# Antibody variants against quinol monooxygenase YgiN

The target is quinol monooxygenase YgiN from Rhizobium.

Target sequence: MLIAIVDFIVAPESRDAVVARLLQDSKAIRAMEGNLAFSPYVDPVDEKAVRVWHEWRDVEHFRAYTASEIFKQLGLVLRPLMKAPPVSRRMMSEVLETVA

Starting antibody Fv, numbered sequentially along each chain: VH: QVQLVQSGAEVKKPGASVKVSCKASGYTFTKYFMHWVRQAPGQGLEWMGRIDPEFGETKYAPRLQDRVTMTRDTSTSTVYMELSSLRSEDTAVYYCARNKDGAVGYWGQGTTVTVSS VL: DVVMTQSPLSLPVTLGQPASISCKSSQSLDQGYGWIYLNWFQQRPGQSPRRLIYWVDERDSGVPDRFSGSGSGTDFTLKISRVEAEDVGVYYCMQESSLSNTFGQGTRLEIK

The two are predicted to dock like this:
Amino acid sequence: MLIAIVDFIVAPESRDAVVARLLQDSKAIRAMEGNLAFSPYVDPVDEKAVRVWHEWRDVEHFRAYTASEIFKQLGLVLRPLMKAPPVSRRMMSEVLETVA
Amino acid sequence: QVQLVQSGAEVKKPGASVKVSCKASGYTFTKYFMHWVRQAPGQGLEWMGRIDPEFGETKYAPRLQDRVTMTRDTSTSTVYMELSSLRSEDTAVYYCARNKDGAVGYWGQGTTVTVSS
Amino acid sequence: DVVMTQSPLSLPVTLGQPASISCKSSQSLDQGYGWIYLNWFQQRPGQSPRRLIYWVDERDSGVPDRFSGSGSGTDFTLKISRVEAEDVGVYYCMQESSLSNTFGQGTRLEIK
Repeated sequence: MLIAIVDFIVAPESRDAVVARLLQDSKAIRAMEGNLAFSPYVDPVDEKAVRVWHEWRDVEHFRAYTASEIFKQLGLVLRPLMKAPPVSRRMMSEVLETVA
Repeated sequence: QVQLVQSGAEVKKPGASVKVSCKASGYTFTKYFMHWVRQAPGQGLEWMGRIDPEFGETKYAPRLQDRVTMTRDTSTSTVYMELSSLRSEDTAVYYCARNKDGAVGYWGQGTTVTVSS
Repeated sequence: DVVMTQSPLSLPVTLGQPASISCKSSQSLDQGYGWIYLNWFQQRPGQSPRRLIYWVDERDSGVPDRFSGSGSGTDFTLKISRVEAEDVGVYYCMQESSLSNTFGQGTRLEIK
């Protein structure tokens, strides 16, 4: 399983609109082949910070997402609002256990 | 319209410090990062660092991080760059520059700093 | 530490002819998003730099359409389809990242 954690910063007054756009697209992204999770998060202390949590079956499904029209359209909205380039960390992982 | 107006030329001796100002107008001052870039005579551009005017948070070029300090005053919409322990190789034109559409885009007029014995 | 290398460093061009400037990065600027933060600036004699192109190929407002950018990975190009007298100056590429920004060393364009 691939986990991607994407961190970026926006102006505090833009953060609600950024999160709203990510939520707007989240249903379609979660419906894509190989998506296991897609969730935006905000930092409770740092008013400019946004994090997006991705889970994909493998690297190929993630690359299909980044090549998709939905990703392109999301990028056209988000890139101008980012104060700096995003940082993406990608890990190949295996669920050790789930405790509920 | 966006305007970035910098302070006037400075002449300094080695070992001194210089503080250059950049007054912003025509936009919401705290919404955009401000960058500092310098250019030695006959040389190319060197990025020095940036400041978030809303929170005062900074990131500096590694070569300069021990000598550069960037601050701001939100009441006057002004950012400052201070360079300490000046050397002759710090002689340059110093520019402030603002982000535009997610990338560096607007530039001040430049401030000449001359370091000479 | 991303090093940006421009070529040529000096570019004499006849008026009305095309010009091409290369910029190479020491590492890929594509972070796997297809998003590349590579910009081009023009500095006319005695003036501050002016942005021409951002994000590889997006022309800034008010920039003539004879300027275009292209490239990917480590190799990037600024083209001027027909050089005019006002194009004299030094051209810089710049990469942006969350850690630091770096410029190429500049290309001086002159009319011969």

Every structure here is predicted, and every binding outcome is inferred from those structures rather than measured.

## The heavy and light CDR1 loops

The first variant combines heavy p.Lys31Gly in CDR-H1 with light p.Tyr33Phe in CDR-L1, and is predicted to be neutral. Heavy Lys31 only grazes the target's Ala11, Glu13 and Lys83, so glycine has little to give up. Light Phe33 lacks the hydroxyl that hydrogen-bonds to target Ser88, but its ring still rests against Phe71 and Ser88. That hydrogen bond appears dispensable, and the starting design remains the best design so far.

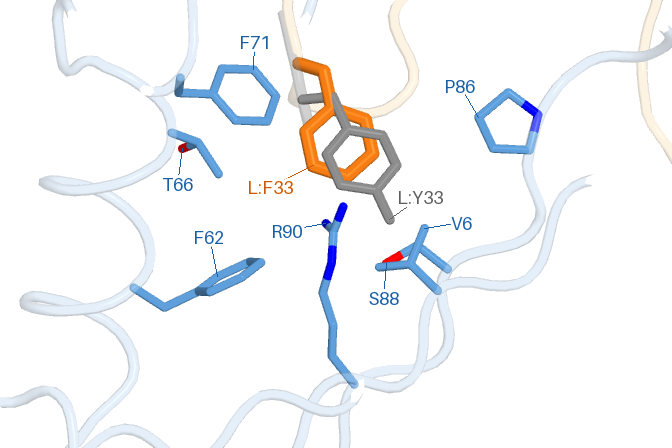
Light p.Tyr33Phe near target Phe71 and Ser88, with the old side chain in gray, the new one in orange and target residues in blue. Each close-up shows one of several predicted models, with close polar atoms joined by dashes; a bond that most other predictions lack is treated as absent in the text.

With light p.Trp35Met, also in CDR-L1, the antibody is predicted to bind more weakly. Tryptophan lies across the target's Phe71, Gly75, Arg79, Met82 and Pro86, whereas methionine reaches Leu78 but leaves Phe71 and Gly75. The antibody shifts on the target, gaining some contacts while losing others, including the backbone hydrogen bond from light Ile36 to target Arg79. A broad, rigid ring probably seats the loop better than a flexible chain does, and tryptophan stays.

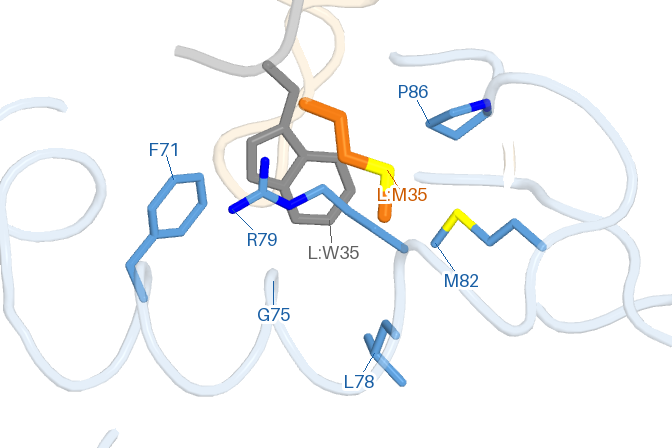
Light p.Trp35Met among target Phe71, Gly75, Leu78, Arg79, Met82 and Pro86.

## The heavy chain along target residues 79 to 83

Heavy p.Gly102Tyr in CDR-H3 is predicted to leave binding essentially unchanged. Where glycine hardly meets the target, tyrosine lies against Pro80, Leu81 and Met82 and hydrogen-bonds to the Pro80 backbone. Elsewhere, light Glu96 gains contact with target Pro85 and light Tyr33 loses its packing against Ser88. The added contacts bring no clear advantage, so glycine is retained.

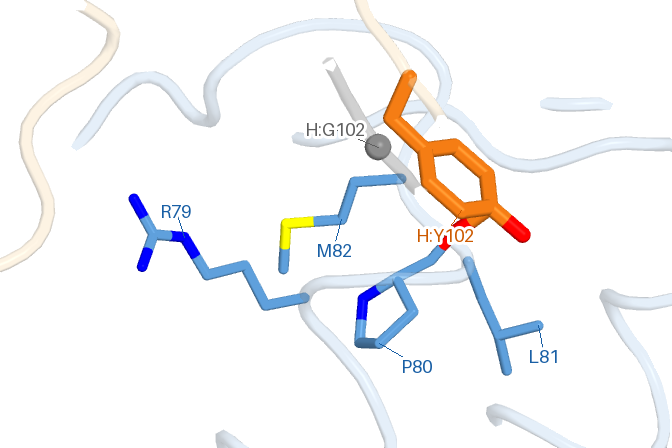
Heavy p.Gly102Tyr beside target Arg79, Pro80, Leu81 and Met82.

Heavy p.Phe33Val in CDR-H1 is predicted to improve binding. Phenylalanine touches target Ile9 and Lys83, while valine keeps only Lys83. Heavy Asp52, already salt-bridged to that lysine, now packs against it as well. The smaller side chain may give the lysine room to settle beside its acidic partner. This variant becomes the best design so far.

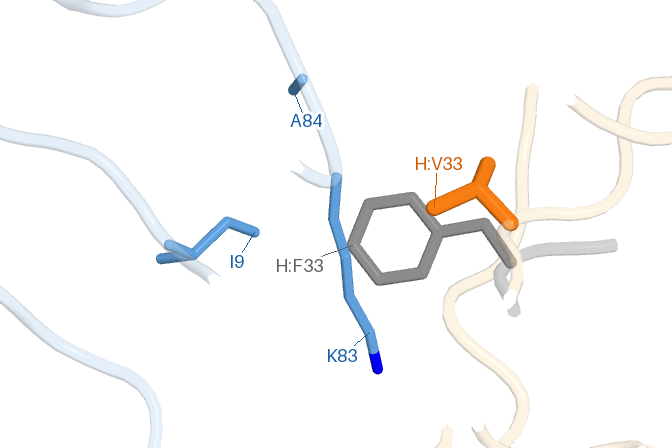
Heavy p.Phe33Val with target Ile9, Lys83 and Ala84.

Adding heavy p.Thr30Ser and heavy p.Lys31Tyr in the same loop is predicted to be deleterious. Position 30 keeps its backbone hydrogen bond to target Lys83, and tyrosine presses against Ala11 and Glu13, which the lysine only brushed. These contacts do not explain the decline, nor can it be assigned to either substitution. Both are dropped.

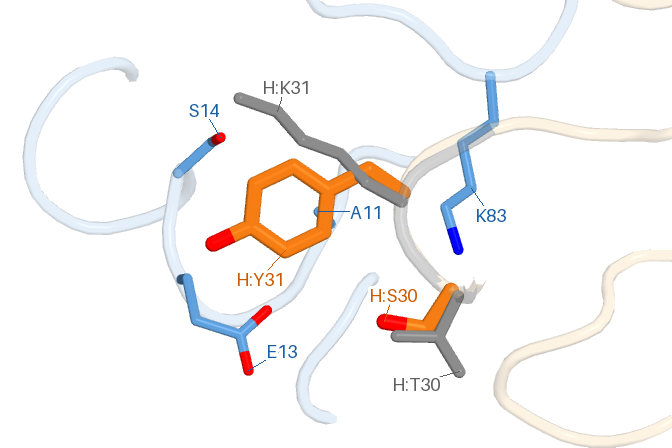
Heavy p.Thr30Ser and p.Lys31Tyr near target Ala11, Glu13, Ser14 and Lys83.

A variant pairing heavy p.Gly102Asp with light p.Ser98Val in CDR-L3 is predicted to bind much more weakly. Locally, both look reasonable: aspartate forms a salt bridge with target Arg79, and valine meets target Val87. However, light Ile36 loses its backbone hydrogen bond to Arg79, and light Trp55 in CDR-L2 comes away from Pro80. The new charge may draw the arginine out of an arrangement that suits the light chain, although the valine could also be responsible. Neither substitution is kept.

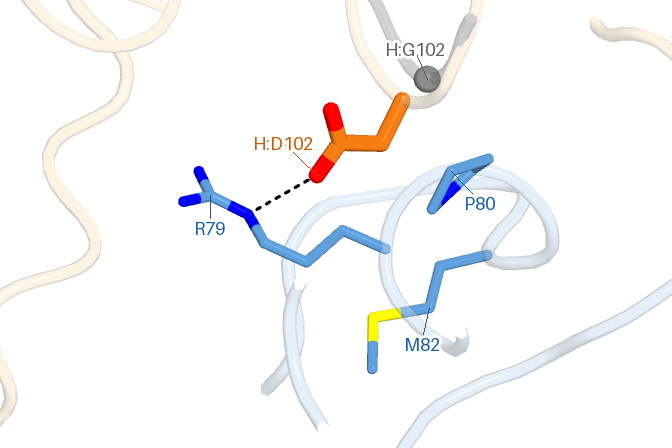
Heavy p.Gly102Asp beside target Arg79, Pro80 and Met82.

## The proline patch and CDR-H2

Together, light p.Gly32Phe and light p.Tyr37Phe in CDR-L1 are predicted to have little effect. Phe32 makes only glancing contact despite its size. Phe37 preserves the tyrosine's packing against target Pro85 and Pro86 and adds Arg79, while nearby light Tyr33 and Trp35 exchange some partners. The ring at position 37 seems to matter more than its hydroxyl. The best design so far is unchanged.

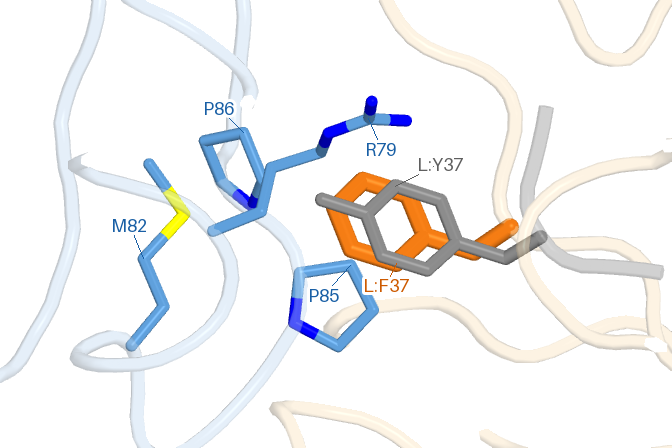
Light p.Tyr37Phe with target Arg79, Met82, Pro85 and Pro86.

In CDR-H2, heavy p.Glu54Ser with heavy p.Phe55Asp gives a variant that is predicted to bind more tightly. Glu54 forms a salt bridge with target Lys83 but also sits near the like-charged Glu13. Serine removes that likely repulsion, hydrogen-bonds to Lys83 and stays against Pro12.

At position 55, aspartate trades the ring's packing against target Pro12 and Glu47 for a salt bridge with Lys48, which heavy Asp52 now also engages. Better charge matching plausibly outweighs the closeness of target Asp46 to the new aspartate. The two substitutions are carried forward together, their separate contributions unknown.

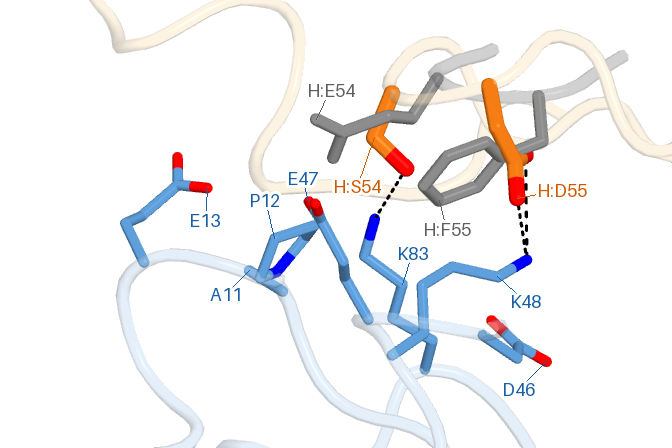
Heavy p.Glu54Ser and p.Phe55Asp among target Pro12, Glu13, Asp46, Glu47, Lys48 and Lys83.

Light p.Tyr37Trp is predicted to be neutral. The larger ring keeps target Arg79, Pro85 and Pro86 and extends to Met82, but the backbone hydrogen bond between light Ile36 and Arg79 disappears. Gain and loss may cancel. The site appears to accept different aromatic rings, and tyrosine remains.

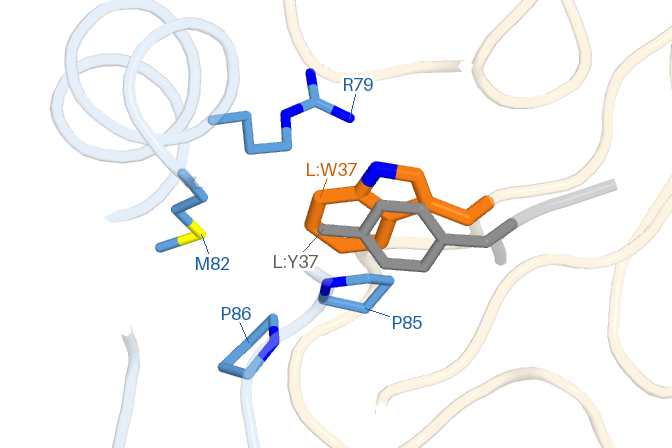
Light p.Tyr37Trp beside target Arg79, Met82, Pro85 and Pro86.

## The CDR3 loops and the interface rim

The combination of heavy p.Asn99Asp in CDR-H3 and light p.Ser97Val in CDR-L3 is predicted to impair binding. Asn99 hydrogen-bonds to the backbone of target Lys83, and aspartate loses this bond. An amide can donate a hydrogen bond whereas a carboxylate cannot, which offers a likely explanation. Valine also gives up the serine's faint contact with target Pro85, so the cause is not isolated. The pair is set aside.

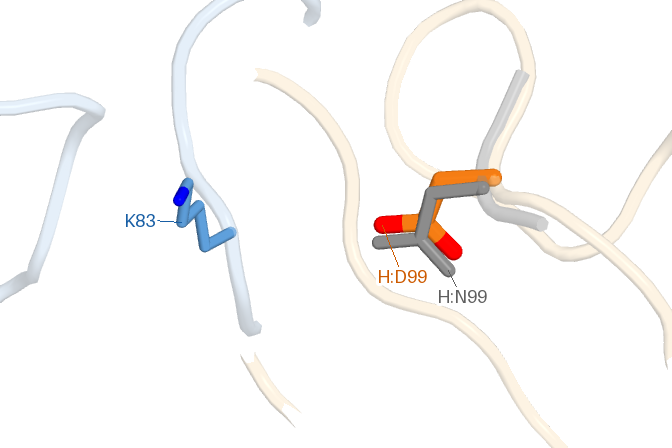
Heavy p.Asn99Asp next to target Lys83.

With heavy p.Asp101Asn and light p.Ser97Thr, predicted binding stays about the same. Asparagine in CDR-H3 sits more closely against target Pro80, threonine skims Pro85 just as serine does, and light Tyr37 loses contact with Arg79. These conservative substitutions at the rim appear tolerated, but neither is adopted.

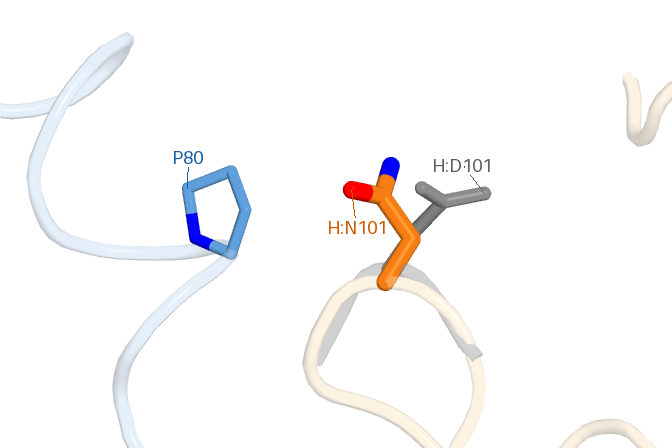
Heavy p.Asp101Asn next to target Pro80.

Heavy p.Thr30Glu in CDR-H1 is predicted to make no appreciable difference. The hydrogen bond to target Lys83 survives, as is reasonable for a bond made by the antibody's backbone rather than its side chain. Light Tyr33 loses its packing against target Ser88 without evident cost. Threonine stays.

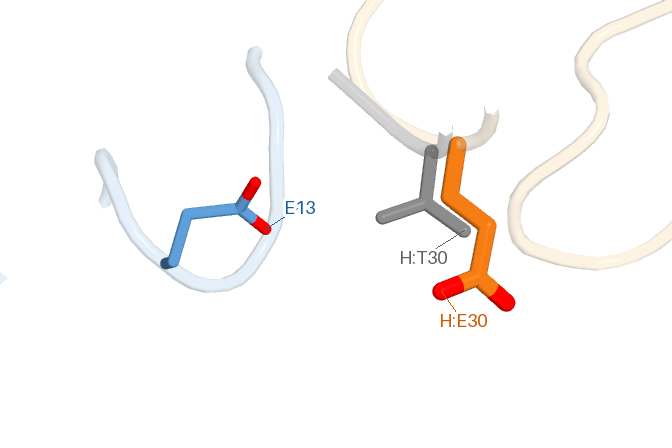
Heavy p.Thr30Glu near target Glu13.

On its own, light p.Ser97Lys is predicted to be deleterious. Serine and lysine both only graze target Pro85, so the contacts offer no explanation. A long, positively charged side chain may be harder to accommodate here than a small polar one such as serine or threonine. Serine is retained.

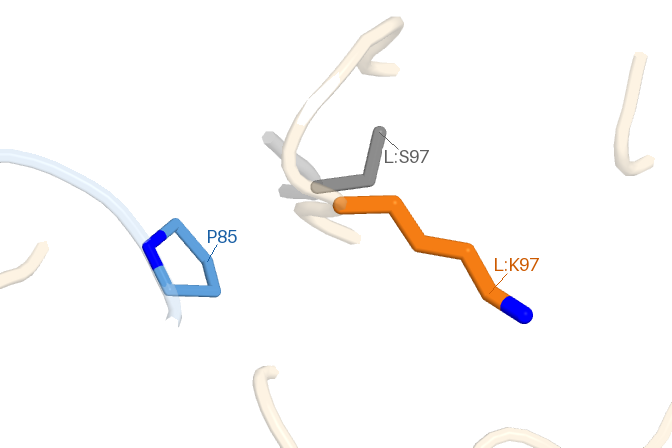
Light p.Ser97Lys near target Pro85.

Heavy p.Asp101Asn, this time alone, is predicted to be neutral. Both side chains make only marginal contact with target Pro80, and light Tyr37 again parts from Arg79. The negative charge at heavy position 101 therefore seems to contribute little, and the best design so far stands.

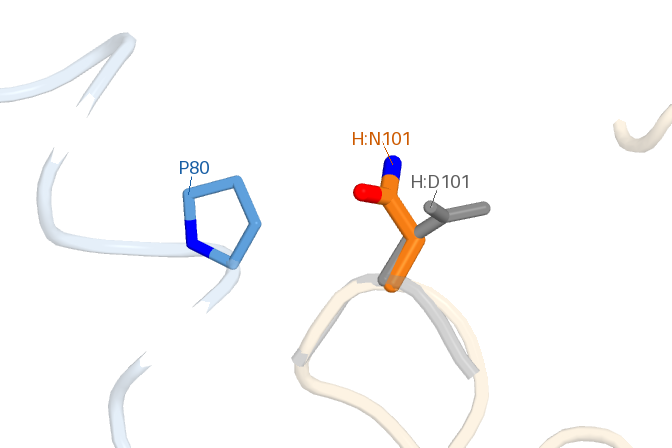
Heavy p.Asp101Asn as a single substitution, with target Pro80.

## Around target Lys48 and the CDR-L1 surface

Heavy p.Glu57Asp in CDR-H2, together with light p.Glu96Asn in CDR-L3, is predicted to impair binding severely. Glu57 forms a salt bridge with target Lys48. Aspartate has the same charge but is one methylene shorter and scarcely reaches the lysine, and heavy Asp52 also stops packing against it. Light position 96 remains at the fringe of target Pro85. Lost reach is a plausible cause, though removing the light-chain charge may contribute too. Both glutamates stay.

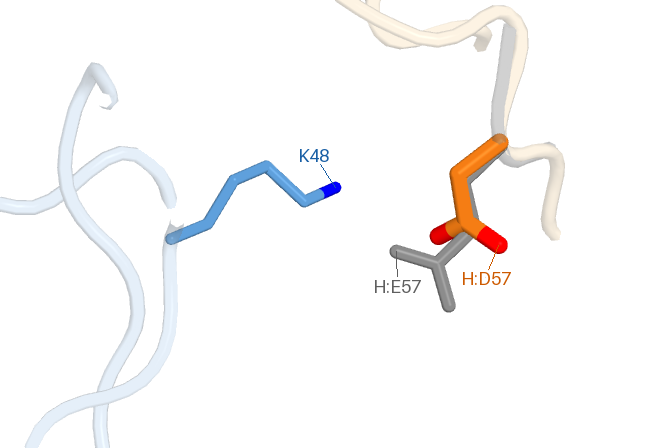
Heavy p.Glu57Asp beside target Lys48.

Combining heavy p.Ser54Tyr with light p.Tyr33Leu is predicted to be beneficial. Heavy Tyr54 gives up the serine's hydrogen bond to target Lys83, but keeps Pro12, lies along Lys48 and hydrogen-bonds to Glu47. It thus adds surface without returning a negative charge to the neighborhood of Glu13.

Light Leu33 retains target Phe71 and Ser88 and exchanges Thr66 and Pro86 for Val6, a natural partner for an aliphatic side chain. Either site could account for the gain, and the variant with both becomes the best design so far.

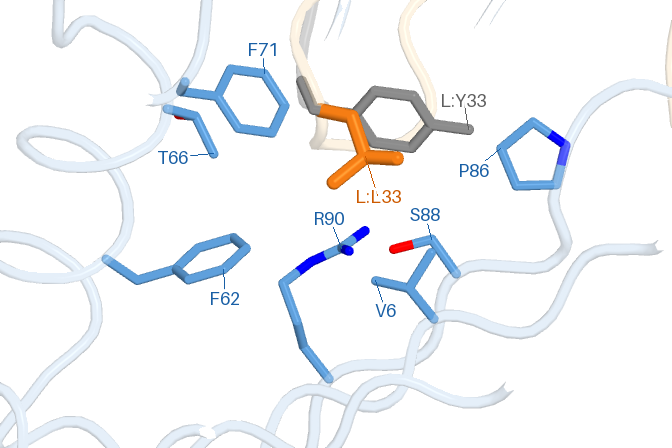
Light p.Tyr33Leu among target Val6, Thr66, Phe71, Pro86 and Ser88.

A variant carrying light p.Tyr37Gln is predicted to bind more weakly. Glutamine keeps target Pro85 but loses Pro86. Contacts change along the loop too: light Leu33 leaves Val6 and Phe71 for Pro86, and light Gly32 gains a backbone hydrogen bond to Arg90. Since phenylalanine and tryptophan are tolerated here, a flat aromatic face against the prolines probably helps position CDR-L1. Tyrosine is kept.

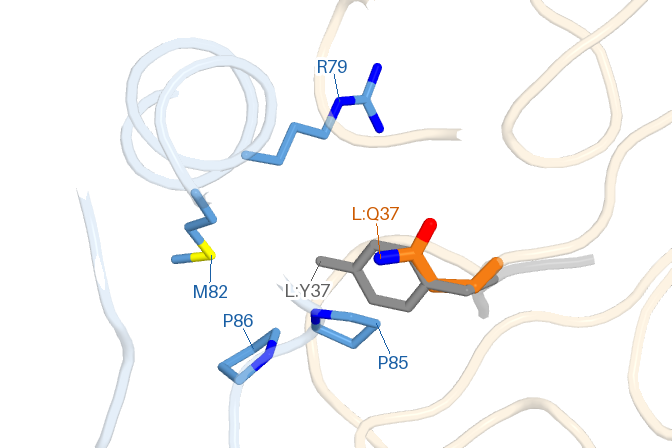
Light p.Tyr37Gln with target Arg79, Met82, Pro85 and Pro86.

## The whole interface

The best design overall differs from the start by heavy p.Phe33Val, p.Glu54Tyr and p.Phe55Asp, and by light p.Tyr33Leu. It is predicted to bind much more tightly than the starting antibody, and its interface is modelled with confidence.

Final sequence: VH: QVQLVQSGAEVKKPGASVKVSCKASGYTFTKYVMHWVRQAPGQGLEWMGRIDPYDGETKYAPRLQDRVTMTRDTSTSTVYMELSSLRSEDTAVYYCARNKDGAVGYWGQGTTVTVSS VL: DVVMTQSPLSLPVTLGQPASISCKSSQSLDQGLGWIYLNWFQQRPGQSPRRLIYWVDERDSGVPDRFSGSGSGTDFTLKISRVEAEDVGVYYCMQESSLSNTFGQGTRLEIK

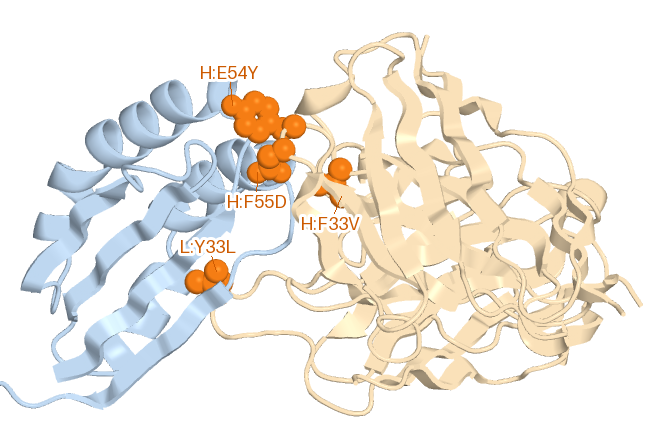
The final complex, with the target in pale blue, the antibody in pale orange and side chains that differ from the start as orange spheres.

On the heavy chain, the predictions favor an acidic and polar surround for target Lys48 and Lys83. Heavy Asp52 bridges both lysines, while Asp55 and the longer Glu57 engage Lys48. Around Lys83, they favor a compact valine at heavy position 33, alongside hydrogen bonds from the heavy Thr30 backbone and Asn99 amide. The preferred variants have an uncharged residue at heavy position 54, with tyrosine in the best of them.

On the light chain, the predictions favor nonpolar packing: Leu33 against target Val6 and Phe71, the broad Trp35 ring spanning Phe71 to Pro86, an aromatic residue at position 37 over Pro85 and Pro86, and Trp55 against Arg79 and Pro80.

They argue against giving up the rings at light positions 35 and 37, or placing lysine at light position 97. Paired substitutions suggest, less directly, avoiding a shorter acid at heavy position 57, aspartate at heavy 99 or 102, and tyrosine at heavy 31. Extra contacts at the rim are not enough to improve predicted binding, so the priority is to preserve the lysine network and the light chain's packing.